Client: How does a nanobody grip a site built largely from beta strands, where greasy side chains lie among charged ones and any buried polar group needs a partner? My target is the CRISPR-associated endoribonuclease Cas2 from Clostridia.

Target sequence: MGNNNERDNDFAKDMDNVEEIEEKRKYLVVVIYDIVDDRRRLKMAKFLKGFGFRVQRSCFECILDMSLYKKLIDQIENYISDEDLLRVYRLTGNMEVKAWGDIKMIEDDDFLIL

Starting nanobody: QVQLQESGGGLVQAGGSLRLSCAASGITSPFYLMAWYRQTPGKQRERIAIIFRGGYTEYVDSVKGRFTISRDDAKNTMYLQMNSLIPEDTAVYYCNLILIGISGIQNFWGRGTQVTVSS

In silico complex, binder last:
């Protein structure tokens, strides 16, 4: 029965060959962090300069293809500790998020807005 | 609380132009994205353009080359310049603001402005 209509995950709306096209496509990645240690914070900023531009004190915008995005995700853990907070947002059609640190996610995105 | 006010909609002939504005107030986060969506009757709301604080923009193919999104951070205002309008652009246009933060995201929407393109 057609549960292909799950809006959020939808492989059924885009054919399998879209994945190869997405590998060549670039998209925006936003990195936001709150790093407690000054040295570690400076190392994170230096790391992120290899991927994009600082737009705020602890916020970078990066334009990445899939290969660079995977590299960012794989390496970024080296620049945080358990006391730090990190969010990496990727704009794809939906906003994809990867999160590190002990914070509850705000659930108001689509349904709690006013 | 964030509030969004769209303006600039109306009736225009095909081939014409309109400029939409979205003024934002009550912004409490240093980082936010802004986007334009549109919705025709019977269809889902579609994001047609988005602009990031650093100036990066994206458009859907159907408006690329004809529409230009821009922002004025000093006024917390976003614009959509719509050129070479065609009847298929007829829709309610919505301003969207996304606060992006360390604890999550929050979406805010305007009430919409009607754009009608006559043939």
């Amino acid at each position: 029965m057609g549960n292909n209509n799950e809006r959020d995950n939808d492989f059924a709306k885009d054919m399998d060959n879209v994945e190869e096209i997405e590998e060549k496509r670039k998209y925006l990645v936003v990195v936001i962090y709150d790093i407690v240690d000054d040295r570690r914070r400076l190392k994170m900023a230096k790391f992120l300069k290899g991927f994009g531009f600082r737009v705020q004190r602890s916020c970078f915008e990066c334009i990445l293809d899939m290969s660079l995005y995977k590299k960012l995700i794989d390496q970024i853990e080296n620049y945080i500790s358990d006391e730090d907070l990190l969010r990496v947002y990727r704009l794809t059609g939906n906003m994809e998020v990867k999160a590190w640190g002990d914070i509850k996610m705000i659930e108001d995105d689509d349904f709690l807005i006013l | 609380q964030v509030q969004l006010q769209e303006s600039g909609g109306g009736l225009v002939q095909a081939g014409g132009s309109l400029r939409l504005s979205c003024a934002a107030s009550g912004i409490t986060s240093p980082f936010y994205l802004m986007a334009w969506y549109r919705q025709t009757p019977g269809k889902q709301r579609e994001r047609i353009a988005i602009i990031f604080r650093g100036g990066y923009t994206e458009y859907v193919d159907s408006v690329k080359g004809r529409f230009t999104i821009s922002r004025d951070d000093a006024k917390n205002t976003m614009y959509l310049q719509m050129n070479s309008l065609i009847p298929e652009d007829t829709a309610v246009y919505y301003c969207n603001l996304i606060l992006i933060g360390i604890s999550g995201i929050q979406n805010f929407w305007g009430r919409g402005t009607q754009v009608t393109v006559s043939s």

Consultant: It has to match both shape and hydrogen bonding. All structures and binding outcomes here come from computation, not measurement. Numbering runs sequentially along each chain, without an antibody scheme, and the starting nanobody is our current lead.

Client: Is Y56M+N107Y bad news for binding?

Consultant: Yes, predicted binding weakens. In the lead, CDR2's Tyr56 rests against target Leu28 and Ile63, while CDR3's Asn107 only grazes target Ile113. Flexible methionine may replace the flat ring poorly, but the mutant has no reliable pose, so that is an inference.

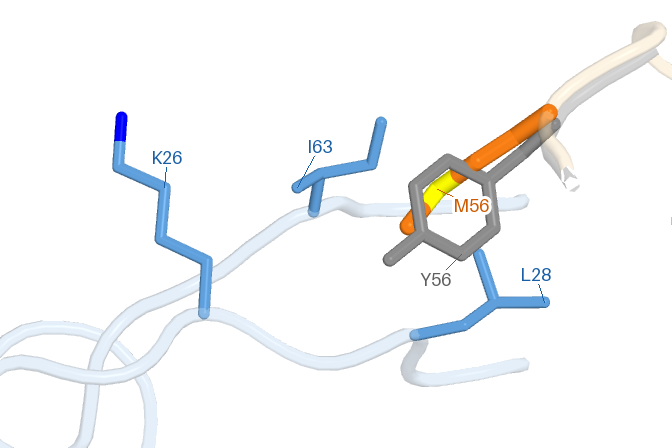
Y56M overlaid on the lead's pose, with the old side chain gray, the new one orange and target Lys26, Leu28 and Ile63 blue. Here and below, any dashes link polar atoms that lie close in one sampled model; the description keeps to bonds found in a majority of the models.

Client: What happens if we go with Y56R+I100L+I105R?

Consultant: Predicted binding gets much weaker, with no dependable pose. Besides losing the Tyr56 ring, this alters CDR3, where Ile100 meets target Ile32 and Tyr89, and Ile105 meets target Tyr89 and Met95. Putting charged arginines against these largely nonpolar patches is probably costly.

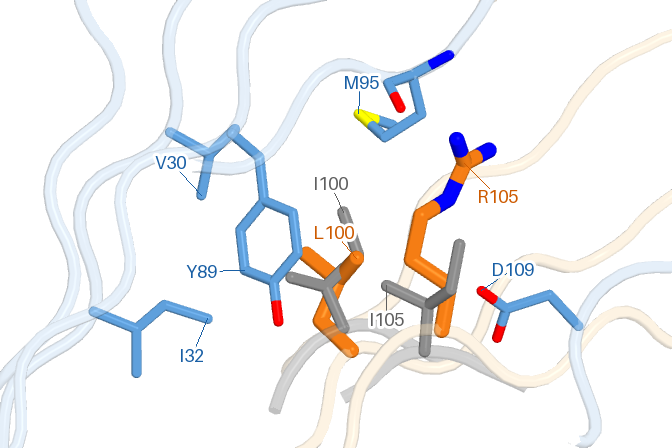
I105R and I100L overlaid on the lead's pose, near target Ile32, Tyr89 and Met95.

Client: Is F52H+S103N predicted to strengthen or weaken binding?

Consultant: Predicted to weaken it greatly. The lead's Phe52 lies against target Leu28, Val30, Glu61 and Leu91, and its Ser103 touches target Ile106. Polar histidine may suit that mostly greasy patch badly, though the mutant cannot be placed with confidence and either mutation could be responsible.

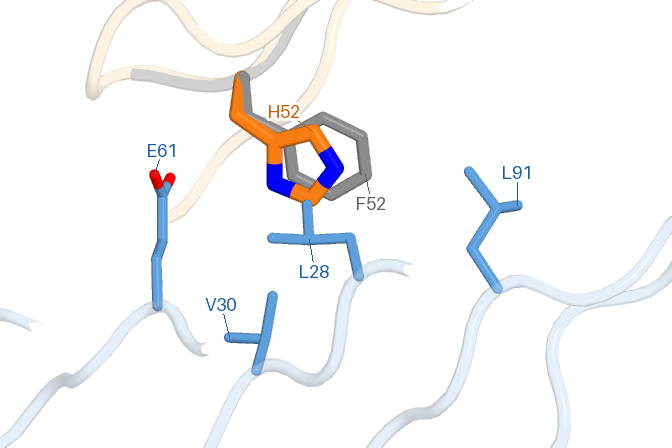
F52H overlaid on the lead's pose, among target Leu28, Val30, Glu61 and Leu91.

Client: Which way does I100S+I105V shift affinity?

Consultant: Sharply downward, by prediction, and no trustworthy pose emerges. Both binder isoleucines lean on target Tyr89. Serine removes most of one hydrophobic side chain and valine shortens the other, so together they plausibly leave that ring poorly covered.

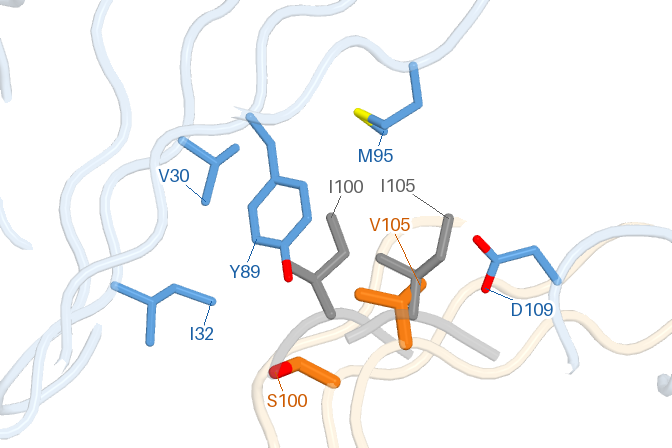
I105V and I100S overlaid on the lead's pose, beside target Ile32, Tyr89 and Met95.

Client: True or false: G101F+I102L binds less tightly than the current lead.

Consultant: False; it is predicted to bind far more tightly and becomes the current lead. In CDR3, Phe101 keeps glycine's backbone hydrogen bond to target Tyr89 and adds packing against target Ile106. Leu102 retains contact with target Ile32, Tyr33, Leu85 and Leu86 and reaches target Ile103, but loses the backbone bond to target Arg87.

The pose shifts, bringing binder Phe52 onto target Ile63 and binder Gln106 onto target Ile106. Broader hydrophobic burial may explain the gain, which belongs to the pair.

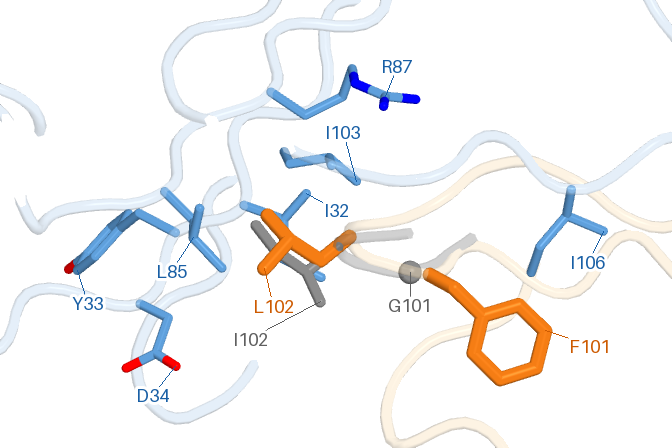
I102L and G101F with target Ile32, Tyr33, Leu85, Arg87, Ile103 and Ile106.

Client: Is G54S+I100L a stronger binder than that lead, or a weaker one?

Consultant: A weaker one, as modelled. Ser54 in CDR2 keeps the backbone bond to target Glu61 and adds another hydrogen bond to it, while Leu100 touches target Val30 and Tyr89 as isoleucine does in this lead.

However, the binder moves. It gains contacts with target Gln56 and Asp34, but loses Phe52's packing on target Ile63, Leu102's on target Ile103, and Ser103's backbone bond with target Ile106. Those losses may outweigh the gains.

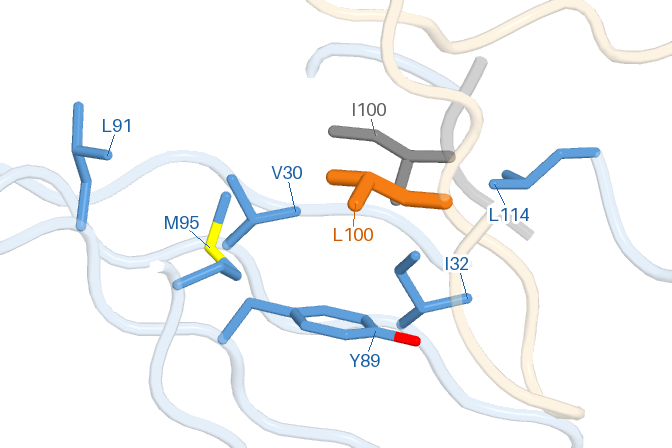
I100L with target Val30, Ile32 and Tyr89.

Client: Does Y56W+E58W+I98W spell trouble for binding?

Consultant: Yes, the predicted loss is large. The lead's Tyr56, Glu58 and Ile98 sit against target Ile63, Leu28 and Leu112 respectively. Tryptophans may overcrowd places that are already in contact, although there is no credible pose to confirm it.

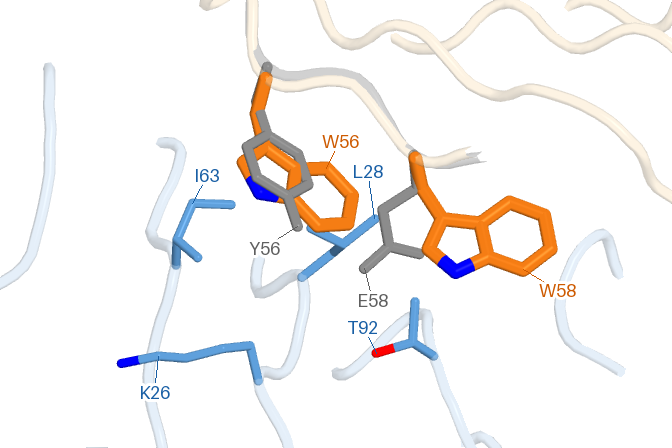
Y56W and E58W overlaid on the lead's pose, near target Leu28, Ile63 and Thr92.

Client: What does F31Y+F52A+S103R do to binding?

Consultant: Predicted binding improves, making this the current lead. In CDR1, Tyr31 preserves phenylalanine's contacts with target Val30, Val55, Cys59 and Glu61. It adds a hydrogen bond to that glutamate, plus packing and a backbone bond with target Gln56. A ring tipped with a hydroxyl seems well suited to a greasy patch bordered by a carboxylate.

Ala52 keeps only target Leu28, and Arg103 trades target Ile106 for target Ile103 and Leu114. As the pose shifts, binder Leu33 and Ile50 meet target Leu28 and Leu91 respectively, and framework Arg47 bonds to target Thr92's backbone. Binder Glu58, Ile100 and Leu102 lose some packing. No single mutation can claim the improvement.

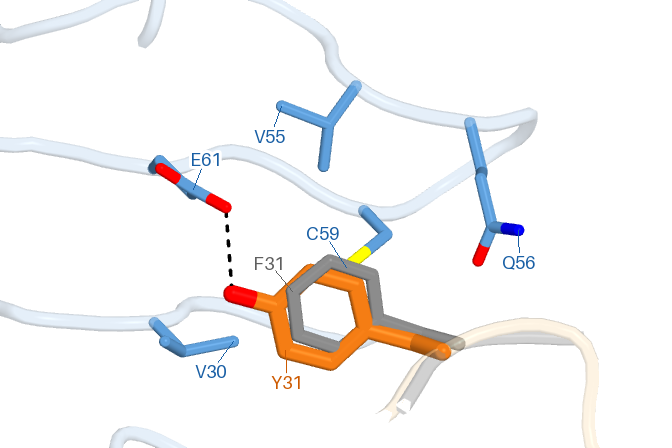
F31Y with target Val30, Val55, Gln56, Cys59 and Glu61.

Client: Should F101M+R103N strengthen or weaken binding?

Consultant: Neither; predicted binding stays about the same, and the lead stands. Met101 keeps the backbone bond to target Tyr89 but lacks the ring's contact, now with target Phe111. Asn103 gives up target Leu114 for packing and a backbone bond with target Ile106. Binder Glu58 loses a salt bridge to target Arg25, and binder Ile100 leaves target Ile32. The exchanges appear to cancel.

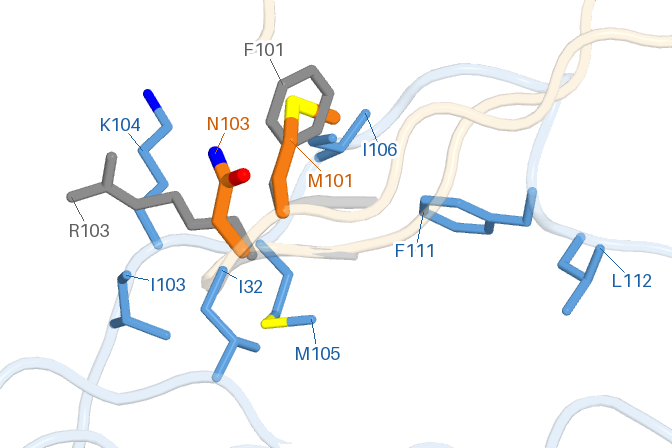
R103N and F101M with target Ile103, Ile106 and Phe111.

Client: Predict the direction in which L33V+F101T+N107E moves affinity.

Consultant: Downward; computed affinity drops steeply, with no reliable pose. Valine may fall short of target Leu28, which binder Leu33 reaches, and threonine removes the ring touching target Phe111. Binder Asn107 has no steady partner, so contacts say little about adding a charge there.

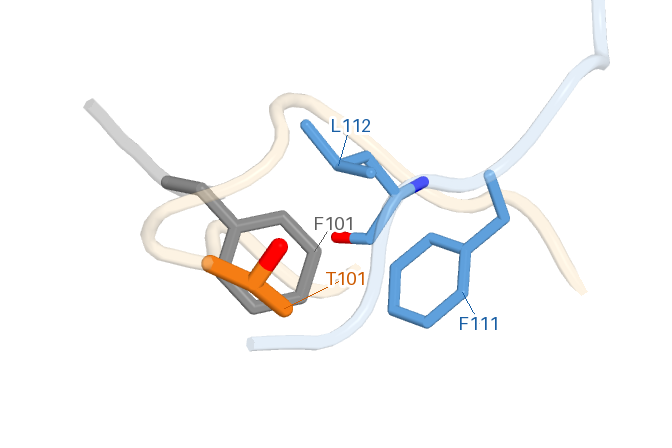
F101T overlaid on the lead's pose, near target Phe111 and Leu112.

Client: True or false: G54S+I100L+N107E binds less tightly than the lead.

Consultant: True, far less tightly by prediction, and its placement is uncertain. The lead's Gly54 bonds to target Glu61, and its Ile100 contacts target Ile32 and Tyr89. G54S+I100L is unfavorable in the earlier lead too. Glutamate might also be repelled by the target's acidic tail, but that is conjecture.

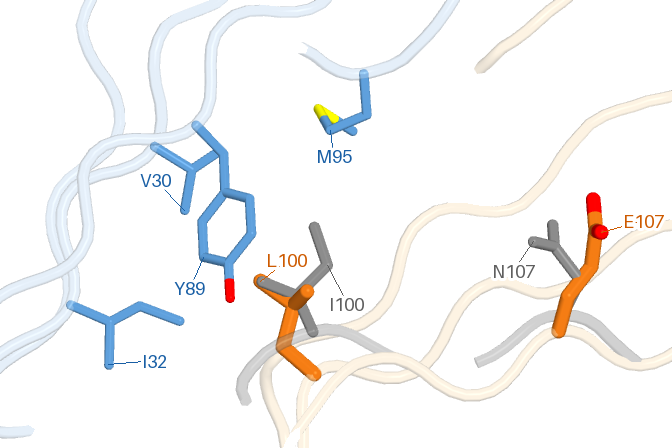
I100L and N107E overlaid on the lead's pose, with target Val30, Ile32 and Tyr89.

Client: Which describes Y56T+G104P better, stronger or weaker?

Consultant: Much weaker, as predicted, with no settled pose. Threonine probably cannot span target Leu28 and Ile63 as Tyr56 does. Binder Gly104 makes a backbone hydrogen bond to target Tyr89, which proline could disrupt because it restricts the backbone and lacks an amide hydrogen.

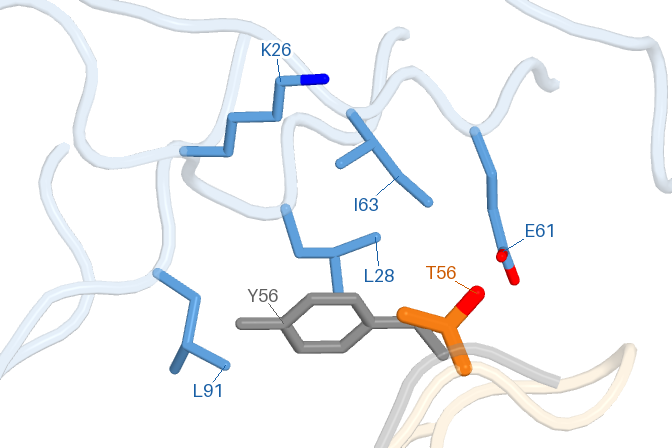
Y56T overlaid on the lead's pose, beside target Leu28, Glu61 and Ile63.

Client: Would L99P+L102S be bad news?

Consultant: Yes, predicted binding falls a long way, and no convincing pose remains. In this lead, Leu102 nestles against target Ile32, Tyr33, Asp34 and Leu85, with a backbone bond to target Arg87. Small, polar serine would forfeit much of that packing. Binder Leu99 has no stable target contact, but proline there could distort CDR3.

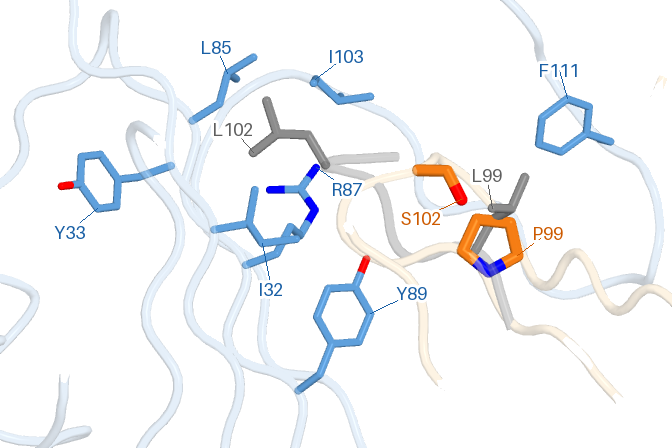
L102S and L99P overlaid on the lead's pose, with target Ile32, Tyr33, Leu85 and Arg87.

Client: What happens with F101T+I105A?

Consultant: Predicted binding improves, and this becomes the current lead. Thr101 keeps the backbone bond to target Tyr89 while losing target Phe111. Ala105 merely brushes target Tyr89, whereas isoleucine presses on both it and target Met95. Binder Ile100 also loses target Ile32. These contacts don't explain the gain, but F101T is evidently tolerable here, despite appearing in an unfavorable mutant earlier.

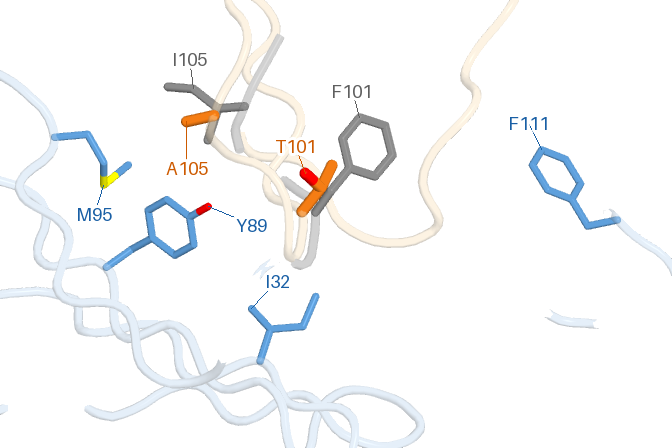
F101T and I105A with target Ile32, Tyr89, Met95 and Phe111.

Client: Is Y56N+R103L expected to strengthen or weaken binding?

Consultant: Expected to weaken it severely. The lead's Arg103 only skims target Arg87 and Ile103, while its Tyr56 still covers target Leu28 and Ile63. Exchanging that ring for a short amide is the likelier cause, though the mutant's own contacts are unresolved.

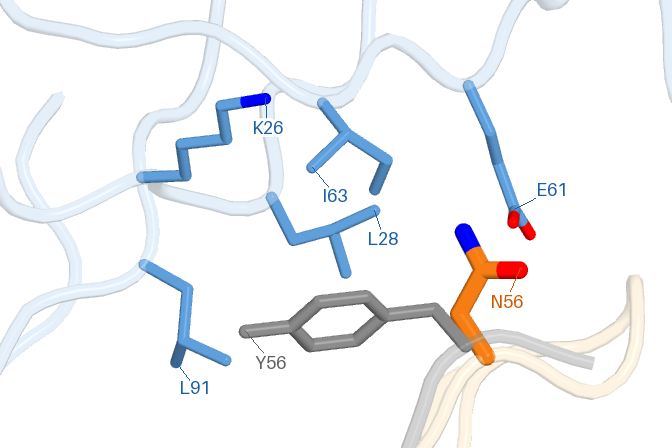
Y56N overlaid on the lead's pose, near target Leu28, Glu61 and Ile63.

Client: In which direction does R53P+G54K+Y56Q take affinity?

Consultant: Far downward in the prediction, without a dependable pose. Binder Arg53 hydrogen-bonds to target Gln56, and the backbones of binder Arg53 and Gly54 both bond to target Glu61. Proline removes a backbone donor, lysine may strain the turn, and glutamine replaces the ring at 56, so CDR2 could lose polar and hydrophobic footholds together.

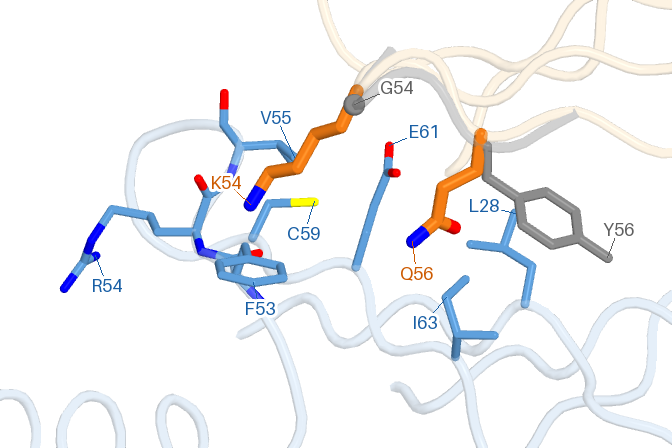
Y56Q and G54K overlaid on the lead's pose, with target Leu28, Val55, Glu61 and Ile63.

Client: True or false: G54I+I100T+L102Y binds less tightly than the lead.

Consultant: True; modelled binding is far weaker, and the pose is unclear. Branched isoleucine may disturb Gly54's backbone bond to target Glu61. Threonine offers target Tyr89 less nonpolar surface than Ile100, and tyrosine may be too large for Leu102's place beside target Ile32 and Leu85.

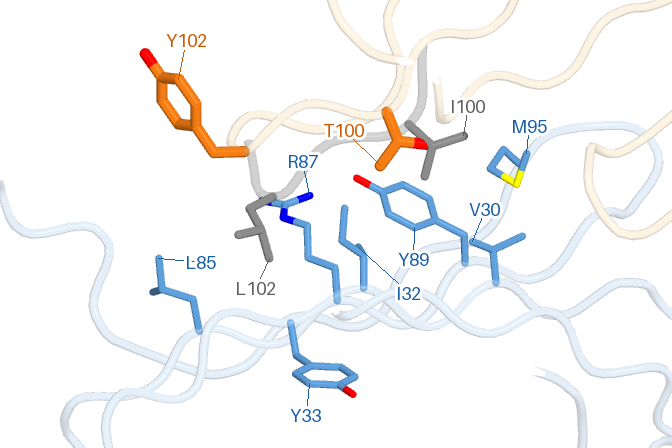
L102Y and I100T overlaid on the lead's pose, with target Ile32, Tyr33, Leu85 and Tyr89.

Client: Which design comes out best overall?

Consultant: The one carrying F31Y+F52A+G101T+I102L+S103R+I105A. Its predicted binding is far better than the starting nanobody's, and its interface is modelled with confidence.

Final sequence: QVQLQESGGGLVQAGGSLRLSCAASGITSPYYLMAWYRQTPGKQRERIAIIARGGYTEYVDSVKGRFTISRDDAKNTMYLQMNSLIPEDTAVYYCNLILITLRGAQNFWGRGTQVTVSS

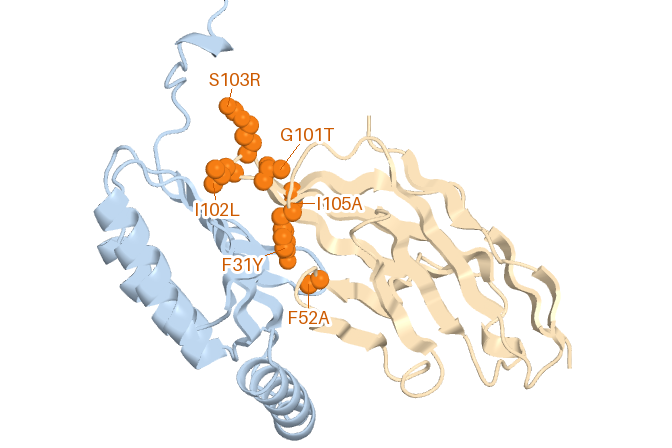
The final complex, with the target pale blue, the binder pale orange and side chains that differ from the start as orange spheres.

Client: So what does this target want from a binder?

Consultant: The predictions favor hydrophobic cover for its strands, secured by backbone hydrogen bonds. In CDR1 and CDR2, that means Tyr31 packing around target Val30 and Val55 while bonding to target Glu61, Arg53 and Gly54 offering their backbones to that glutamate, and Tyr56 covering target Leu28 and Ile63. Binder Leu33, Arg47 and Ile50 add support.

In CDR3, they favor Ile100 against target Tyr89, aliphatic Leu102 beside target Ile32 and Leu85, and backbone bonds from residues 101, 102 and 104 to target Tyr89 and Arg87. Binder positions 101 and 103 accept varied side chains, and alanine can serve at 52 and 105.

They disfavor every mutant replacing binder Gly54, Tyr56, Ile100 or Asn107, putting serine or tyrosine at 102, or introducing proline into these loops. Those mutations always come with others, so each is a warning and not an isolated effect.